The target was cold shock-like protein CspA.

Target sequence: MFKGKVKWFNFQKGYGFITPEDGSKDVFVHRSAVEKAGLSQLSEGQDVSFEKSNNKGKTSAVNLKVE

Starting minibinder sequence: SMLKKKIILTLKLLLKLVKKMKKASKEPNRDIESLEGFVEDLLEVVENSEDTEEENEENAENLEIIFDLAEYTVRKESPELQKEFKEIVKLFNQ

This is the structural model for those sequences.
């Protein structure tokens, strides 16, 4: 499990990025992961926890939780 | 195809822009290095991809995502380079 802050999220485009707390590379997050977490939005600066999922070499945030 | 070559050219231009951002930064900057990583990774993927409509469309979609990350990073860390970034985006969209 990883922790980070929402860097930005564009709901119209359906994606954004999370800046991990550990200083590693930003992590892509898709709107589907936000919706699966029961969230209507992600706000810049929001503290979150998440897991990383790799699909075709592309790492995405999944299992989001707002903290 | 023209699209694959255009994606590669655009990524190389973005990488040059990132290197200018790194040079202008007085200290290592995590956001600039993260952007560099995304640009380098996609460039490698595209250079090794098949020249098919499906792969070219997927790579172009990923480039658009990188454009959004780059716009954010340029605006926050190197606003003096915003015009150059916009020219790169404009060139890709022509």
């Amino acid at each position: 499990m990883f922790k980070g802050k929402v860097k930005w999220f564009n709901f119209q485009k359906g994606y954004g990025f999370i800046t991990p707390e550990d200083g590693s590379k930003d992590v892509f997050v898709h709107r589907s992961a936000v919706e699966k977490a029961g969230l209507s939005q992600l706000s810049e600066g929001q503290d979150v926890s998440f897991e990383k999922s790799n699909n075709k070499g592309k790492t995405s945030a999944v299992n989001l939780k707002v903290e | 195809s023209m699209l694959k070559k255009k994606i590669i050219l655009t990524l190389k231009l973005l990488l040059k822009l990132v290197k200018k951002m790194k040079k202008a930064s007085k200290e290592p900057n995590r956001d600039i290095e993260s952007l560099e990583g995304f640009v380098e990774d996609l460039l490698e993927v595209v250079e090794n991809s098949e020249d098919t409509e499906e792969e070219n469309e997927e790579n172009a979609e990923n480039l658009e995502i990188i454009f959004d990350l780059a716009e954010y990073t340029v605006r926050k860390e190197s606003p003096e380079l915003q015009k150059e970034f916009k020219e790169i985006v404009k060139l890709f969209n022509q």

All structures and binding outcomes here were computed predictions, and none was measured in an experiment.

The first variant was Arg30Pro + Asp31Glu + Tyr72Phe. On binder helix 2, Arg30 reached target Gly23, Ser24 and Asp26, and Asp31 formed a salt bridge with target Lys7. On helix 3, Tyr72 lay against target Lys7 and Trp8. Carrying these changes, the binder formed a far weaker predicted interaction than the starting design, which remained the incumbent. Glu31 and Phe72 kept their partners, but Pro30 held none. Proline, which also strains helices, was the likeliest cause.

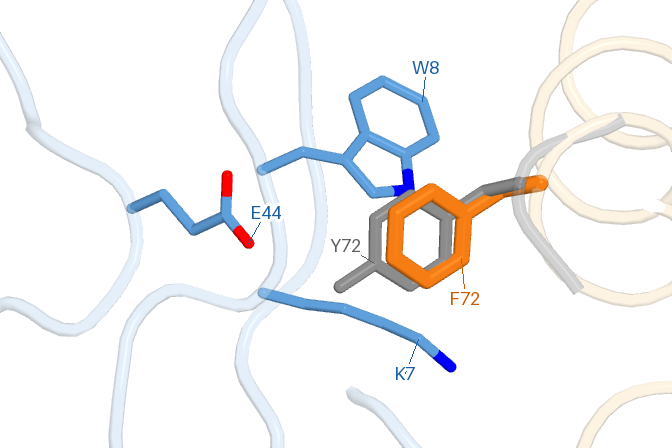
Tyr72Phe beside target Lys7, Trp8 and Glu44, with the old side chain gray, the new one orange and target residues blue. Here and below, any dashes link polar atoms that lie close in one sampled model; the text counts only contacts that most of the models share.

Leu13Lys + Glu36Leu + Ile66Tyr replaced three binder residues that had no steady hold on the target. The variant was predicted to bind more tightly and became the incumbent. Only Tyr66, on helix 3, gained a contact, resting against target Phe17. Its longer aromatic side chain probably reached a ring that isoleucine could not, although the other changes may have contributed.

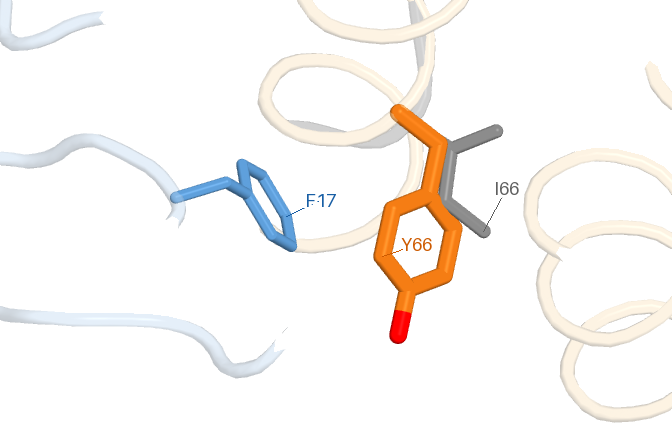
Ile66Tyr beside target Phe17.

Next came Arg30Lys + Glu58Asp + Asn62Asp + Tyr72Gln. Binder Arg30 paired with target Asp26, Glu58 grazed target Lys56, Asn62 hydrogen-bonded to target Lys58, and Tyr72 covered target Lys7 and Trp8. The modelled grip was greatly loosened. Asp62 gained a salt bridge to target Lys58, but Lys30 lost arginine's bonds to target Asp26 and Ser24, and Gln72 met only target Trp8. Those losses may have outweighed the new charge pair.

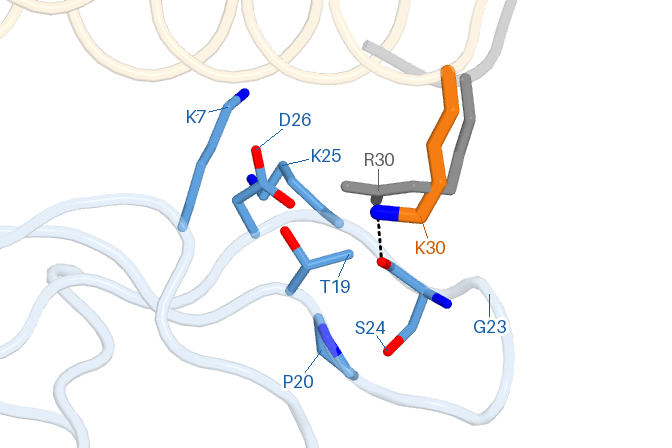
Arg30Lys with target Thr19, Gly23, Ser24 and Asp26.

Lys22Met + Arg30Lys + Asn62Thr + Tyr72His changed the same binder partners of target Asp26, Lys58 and Trp8, plus a helix 1 residue outside the interface. This binder was predicted to stick less well than the incumbent. Thr62 kept its hydrogen bond, and Lys30 reached the backbone of target Ser24. The salt bridge to target Asp26 was missing, however, and the smaller His72 no longer touched target Lys7. Either could explain the decline.

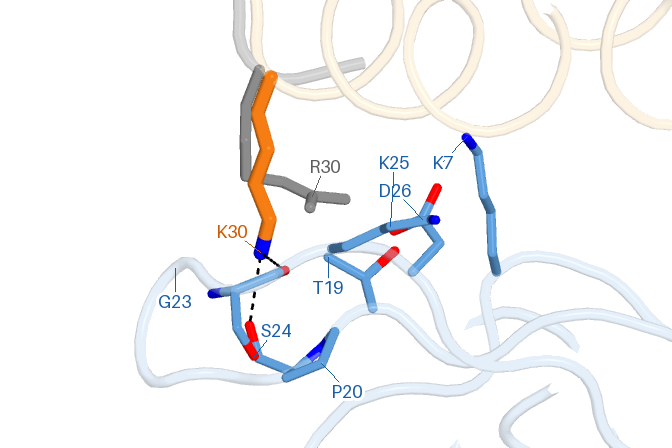
Arg30Lys near target Gly23, Ser24 and Asp26.

In Phe38Trp + Asp68Ala + Asn93Lys, the outgoing Phe38 had touched target Phe17, Lys25 and Asp26. Binder Asp68 had a salt bridge to target Lys13 and a hydrogen bond to target Tyr15, while Asn93 had no partner. The computed interaction was much weaker than the incumbent's. Trp38 traded target Phe17 for Lys58 and Thr59, and Ala68 lost both polar bonds. The added bulk, the missing carboxylate or both could have been responsible.

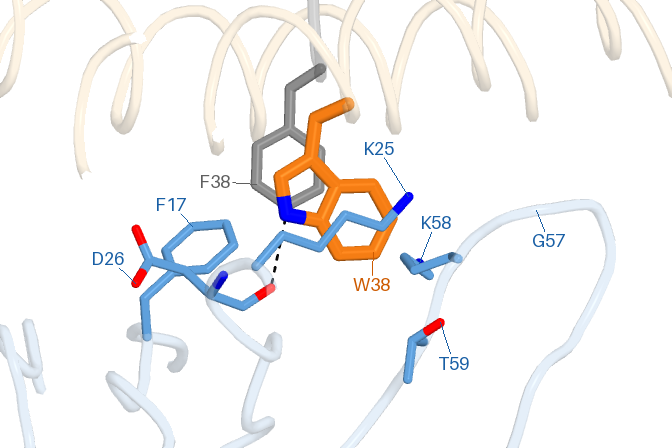
Phe38Trp among target Phe17, Lys25, Asp26, Lys58 and Thr59.

Phe38Asn + Glu58Asp + Glu64Asp removed the same ring from beside target Phe17 and shortened two binder acids that skimmed target Lys56 and Tyr15, respectively. Predicted binding was tighter, making this the new incumbent. Asn38 stayed against target Lys25 and hydrogen-bonded to the backbone of target Asp26. Binder Asp58 and Glu55 both formed salt bridges with target Lys56, and binder Val45 met target Gly57. A smaller residue at position 38 may have let the helices settle toward that lysine-bearing loop.

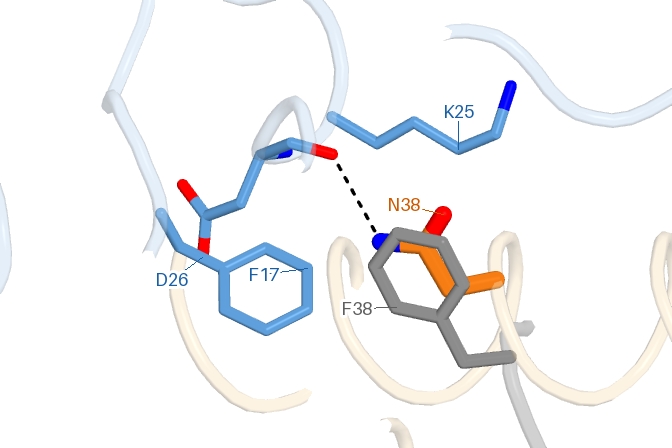
Phe38Asn with target Phe17, Lys25 and Asp26.

Binder helix 2 was then altered by Ser34His + Asp41Trp + Val45Lys. Ser34 had hydrogen-bonded to target Asp26, Asp41 had paired with target Lys25, and Val45 had touched target Gly57. The predicted grip slackened severely, and the binder could not be placed reliably, leaving its contacts unknown. Plausibly, the larger side chains crowded the interface, and a more positive helix suited the target's lysines poorly.

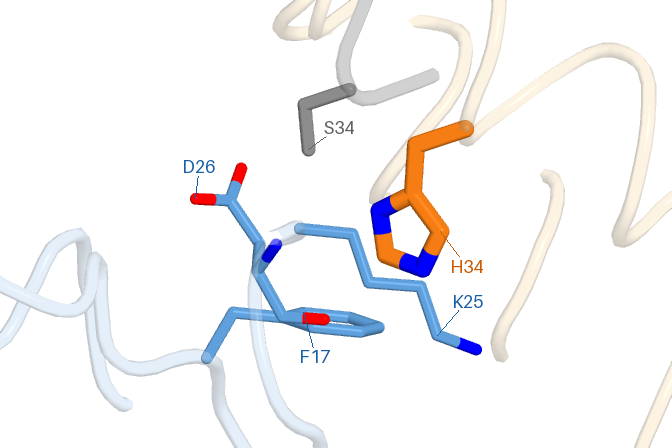
Ser34His with target Phe17, Lys25 and Asp26.

Asp31Met + Ile65Trp + Tyr72Leu involved binder Ile65, which nestled among target Tyr15, Phe17 and Phe28, together with the acid and the ring that met target Lys7. The resulting binder was expected to stick far worse than the incumbent. No dependable bound arrangement emerged. Tryptophan may have been too large for the aromatic patch, though removing a salt bridge could also have mattered.

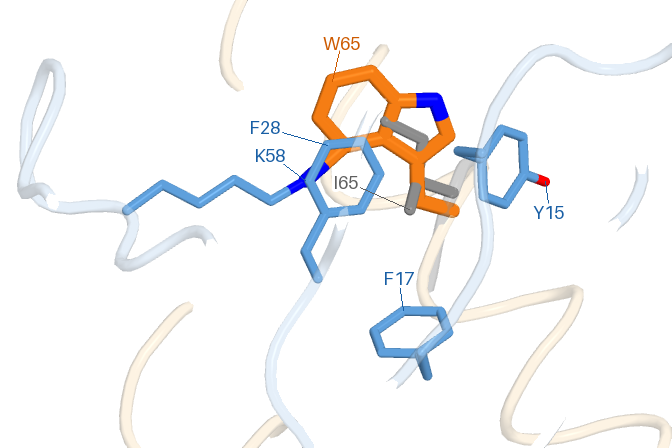
Ile65Trp with target Tyr15, Phe17, Phe28 and Lys58.

Asp31Gly + Glu55Arg + Ile65Phe + Tyr66Arg replaced the binder acids paired with target Lys7 and Lys56, and two residues lying on target Phe17. With these changes, the predicted interaction was far weaker than the incumbent's. The binder's position was too uncertain to assign contacts. Removing two acids and adding two arginines probably worked against such a lysine-rich surface.

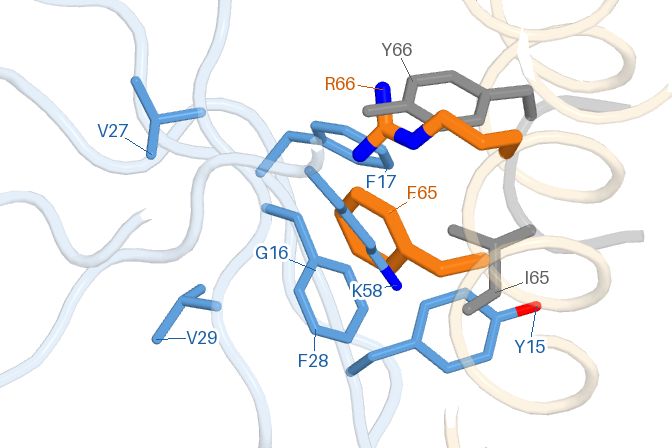
Ile65Phe + Tyr66Arg laid onto the earlier design's pose, near target Tyr15, Phe17, Phe28 and Lys58.

Asp64Gly + Ile65Phe + Asp68Leu fell entirely on binder helix 3, where Asp64 brushed target Tyr15, Ile65 sat on the aromatic patch, and Asp68 bonded to target Lys13 and Tyr15. The prediction was for much looser binding. Phe65 missed target Phe17, Leu68 made neither polar bond, and binder Asn62 lost its hydrogen bond to target Lys58. Extra hydrophobic bulk apparently could not replace that fit, and glycine may have destabilized the helix.

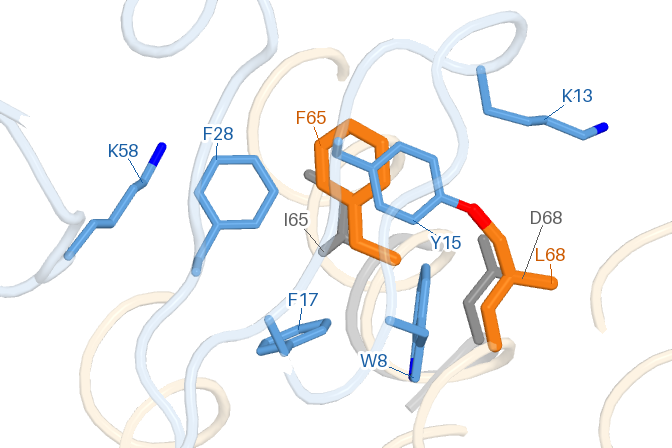
Ile65Phe + Asp68Leu with target Trp8, Lys13, Tyr15, Phe17 and Phe28.

The binder was next altered by Arg30Lys + Asn62Thr + Leu69Met. Arg30 had engaged target Thr19, Ser24 and Asp26, Asn62 had held target Lys58, and Leu69 had leaned on target Lys7 and Phe17. Its modelled grip was loosened. Thr62 preserved its contacts, but Lys30 made no lasting ones and Met69 kept only target Phe17. Lysine again seemed a poor substitute for arginine, whose broad guanidinium group can bond to several partners at once.

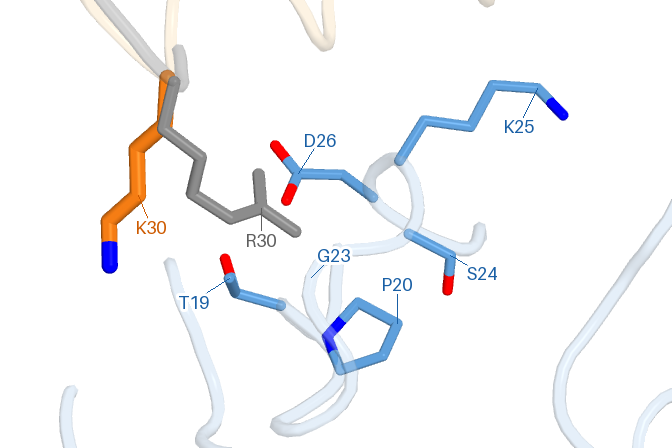
Arg30Lys beside target Thr19, Ser24 and Asp26.

Asp31Ala + Asn38Glu + Glu55Gln neutralized the binder's partners for target Lys7 and Lys56 and replaced the amide bonded to the backbone of target Asp26. This binder was predicted to stick much less well than the incumbent. Both salt bridges vanished, Glu38 only rested against target Lys25, and binder Arg30 lost its bridge to target Asp26. The placement of the acids appeared to matter, since the new one formed no replacement pair.

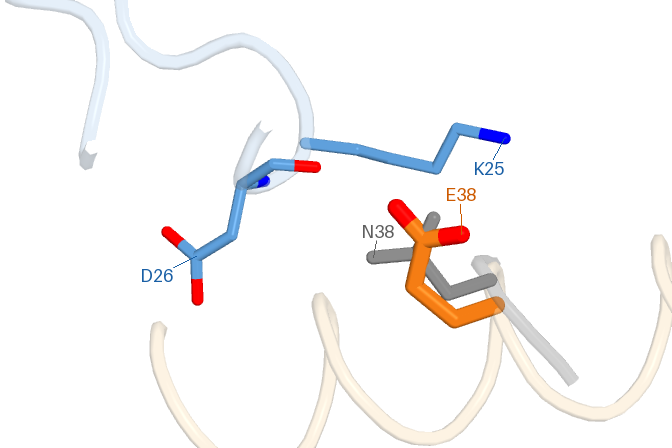
Asn38Glu with target Lys25 and Asp26.

In Ile8Leu + Asn38Ile + Val46Ala + Asp58Glu, binder Ile8 and Val46 had lain outside the interface, Asn38 had met target Lys25 and Asp26, and Asp58 had paired with target Lys56. The computed interaction was stronger, and the variant became the incumbent. Ile38 gave up the backbone hydrogen bond but stayed against target Lys25. Glu58 kept its salt bridge while lying along target Lys56, and binder Tyr66 reached target Lys58. Closer contact with the lysines' hydrocarbon stems may have offset losses at binder Ser34 and Val45, though no single change could be credited.

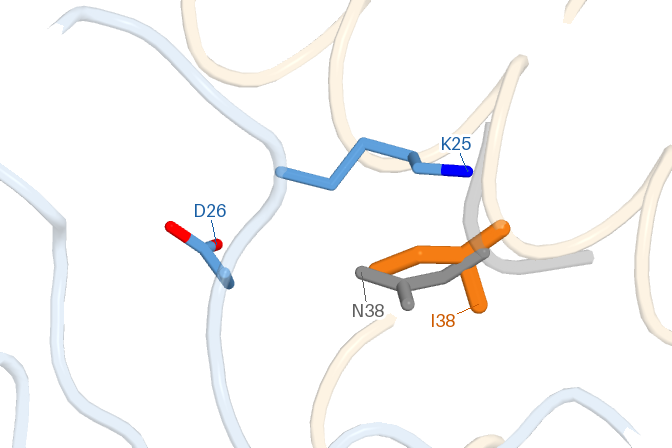
Asn38Ile with target Lys25 and Asp26.

Glu55Ser + Ile65Ser + Asp68Phe + Tyr72Leu changed a binder partner of target Lys56 and three residues covering the target's aromatic rings, Lys7 and Lys13. Modelled binding was far looser than the incumbent's. Ser65 made hydrogen bonds in place of isoleucine's nonpolar contacts, Ser55 and Phe68 formed no salt bridges, and Leu72 touched only target Trp8. The new bonds probably could not repay the loss of both ring coverage and charge pairs.

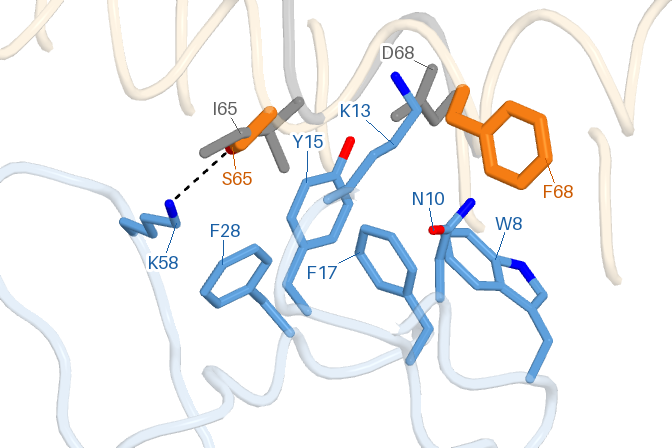
Ile65Ser + Asp68Phe among target Trp8, Lys13, Tyr15, Phe17, Phe28 and Lys58.

Leu8Ile + Ile38Phe + Tyr66Ile restored three starting residues. Binder Leu8 had no partner, Ile38 touched target Lys25, and Tyr66 touched target Phe17 and Lys58. The predicted grip weakened sharply. Phe38 regained target Phe17 and Asp26, but Ile66 made no stable contact, and binder Glu55 lost its bridge to target Lys56. This suggested that target Phe17 was better served by a ring at binder position 66 than at 38.

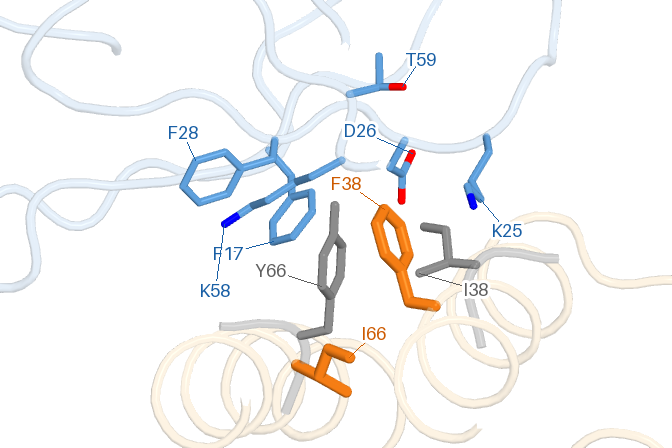
Ile38Phe + Tyr66Ile with target Phe17, Lys25, Asp26 and Lys58.

Asp31Thr + Glu55Asp + Leu69Ile changed the binder acids facing target Lys7 and Lys56 and the leucine against target Lys7 and Phe17. The binder bearing them was expected to stick far worse than the incumbent. Asp55 kept its bridge, and Ile69 added target Trp8. Thr31 scarcely reached target Lys7, however, and binder Arg30 lost its hydrogen bond to target Ser24, pointing tentatively to position 31.

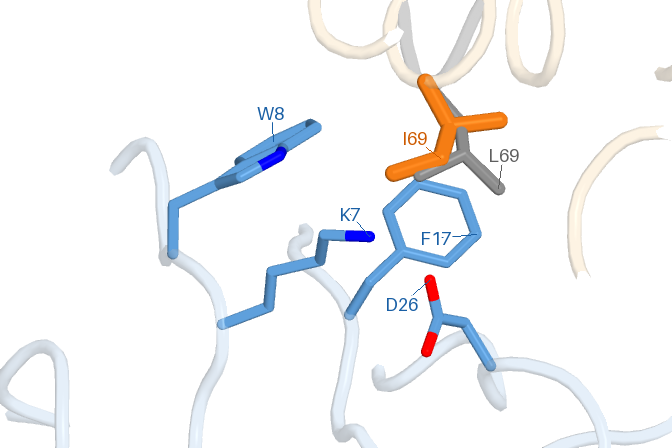
Leu69Ile with target Lys7, Trp8, Phe17 and Asp26.

Asp31Leu + Glu55Gln + Ile65Val + Tyr72Ile replaced those same two acids, along with binder residues on the aromatic patch and target Trp8. The predicted interaction was much weaker than the incumbent's. The modelled complex was too doubtful to interpret. Losing two charge pairs while shrinking two side chains over the target's rings was a plausible explanation.

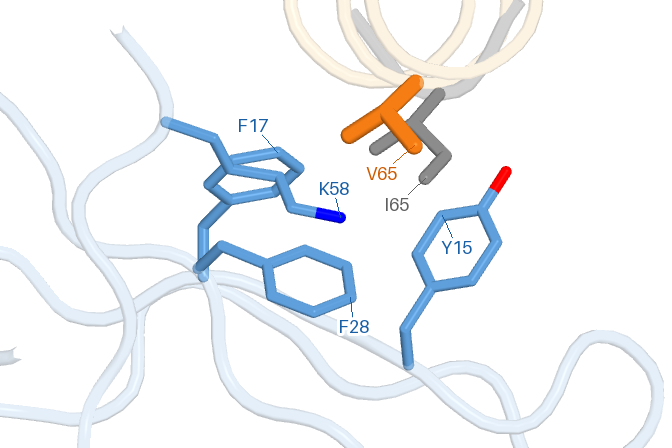
Ile65Val laid onto the earlier design's pose, with target Tyr15, Phe17, Phe28 and Lys58.

Asp31Leu + Asn62Leu + Leu69Phe exchanged the binder's polar partners for target Lys7 and Lys58 and enlarged a residue touching target Lys7 and Phe17. The prediction was for far looser binding than the incumbent's. No trustworthy placement was found, so contacts could not explain the result. Leucine's inability to form either polar bond may have contributed.

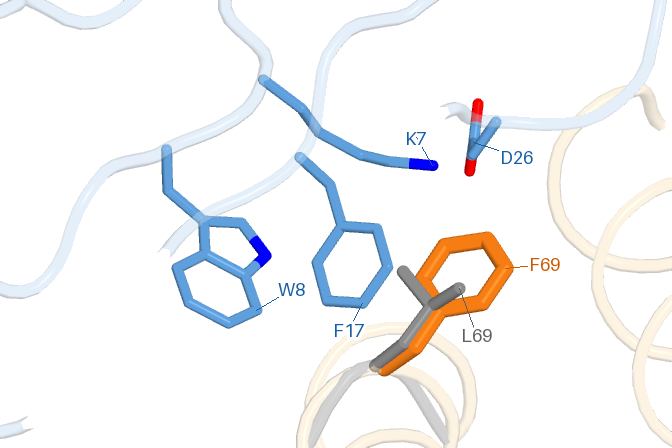
Leu69Phe laid onto the earlier design's pose, with target Lys7, Trp8, Phe17 and Asp26.

The best design overall was the incumbent produced by Ile8Leu + Asn38Ile + Val46Ala + Asp58Glu. It differed from the start by Ile8Leu + Leu13Lys + Glu36Leu + Phe38Ile + Val46Ala + Glu64Asp + Ile66Tyr, and was predicted to bind far better, through a confidently modelled interface.

Final sequence: SMLKKKILLTLKKLLKLVKKMKKASKEPNRDIESLLGIVEDLLEVAENSEDTEEENEENAENLDIYFDLAEYTVRKESPELQKEFKEIVKLFNQ

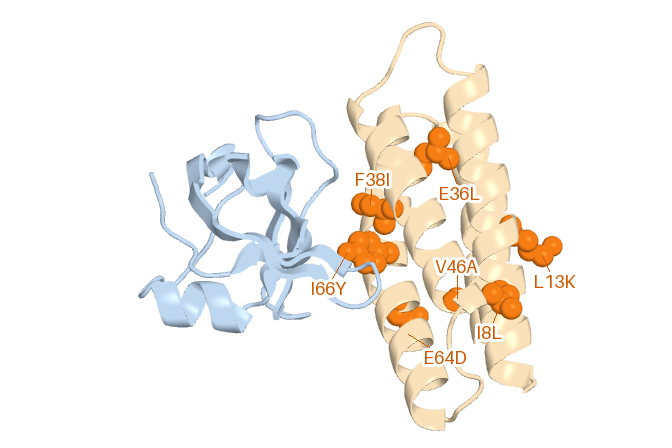
The whole final complex, with the target pale blue, the binder pale orange and side chains that differ from the start as orange spheres.

The predictions favored a binder that covered CspA's aromatic strands with helix 3 and paired with the surrounding charges. At the center, binder Ile65 fitted target Tyr15, Phe17 and Phe28, supported by aliphatic Leu69 and by tyrosines at 66 and 72 over target Phe17 and Trp8. Around them, binder Asp31, Asp41 and Asp68 paired with target Lys7, Lys25 and Lys13, respectively, and acids at 55 and 58 shared target Lys56, with either acid serving at 58. Binder Arg30 held target Ser24 and Asp26, while the small polar Ser34 and Asn62 supplied hydrogen bonds. At position 38, the favored designs carried a compact, uncharged asparagine or isoleucine.

The predictions disfavored variants that removed those acids, replaced Arg30 even with lysine, substituted Ile65 or Tyr72, or put large rings along the contact face of helix 2. Because every variant combined several changes, these preferences at individual positions remained inferences.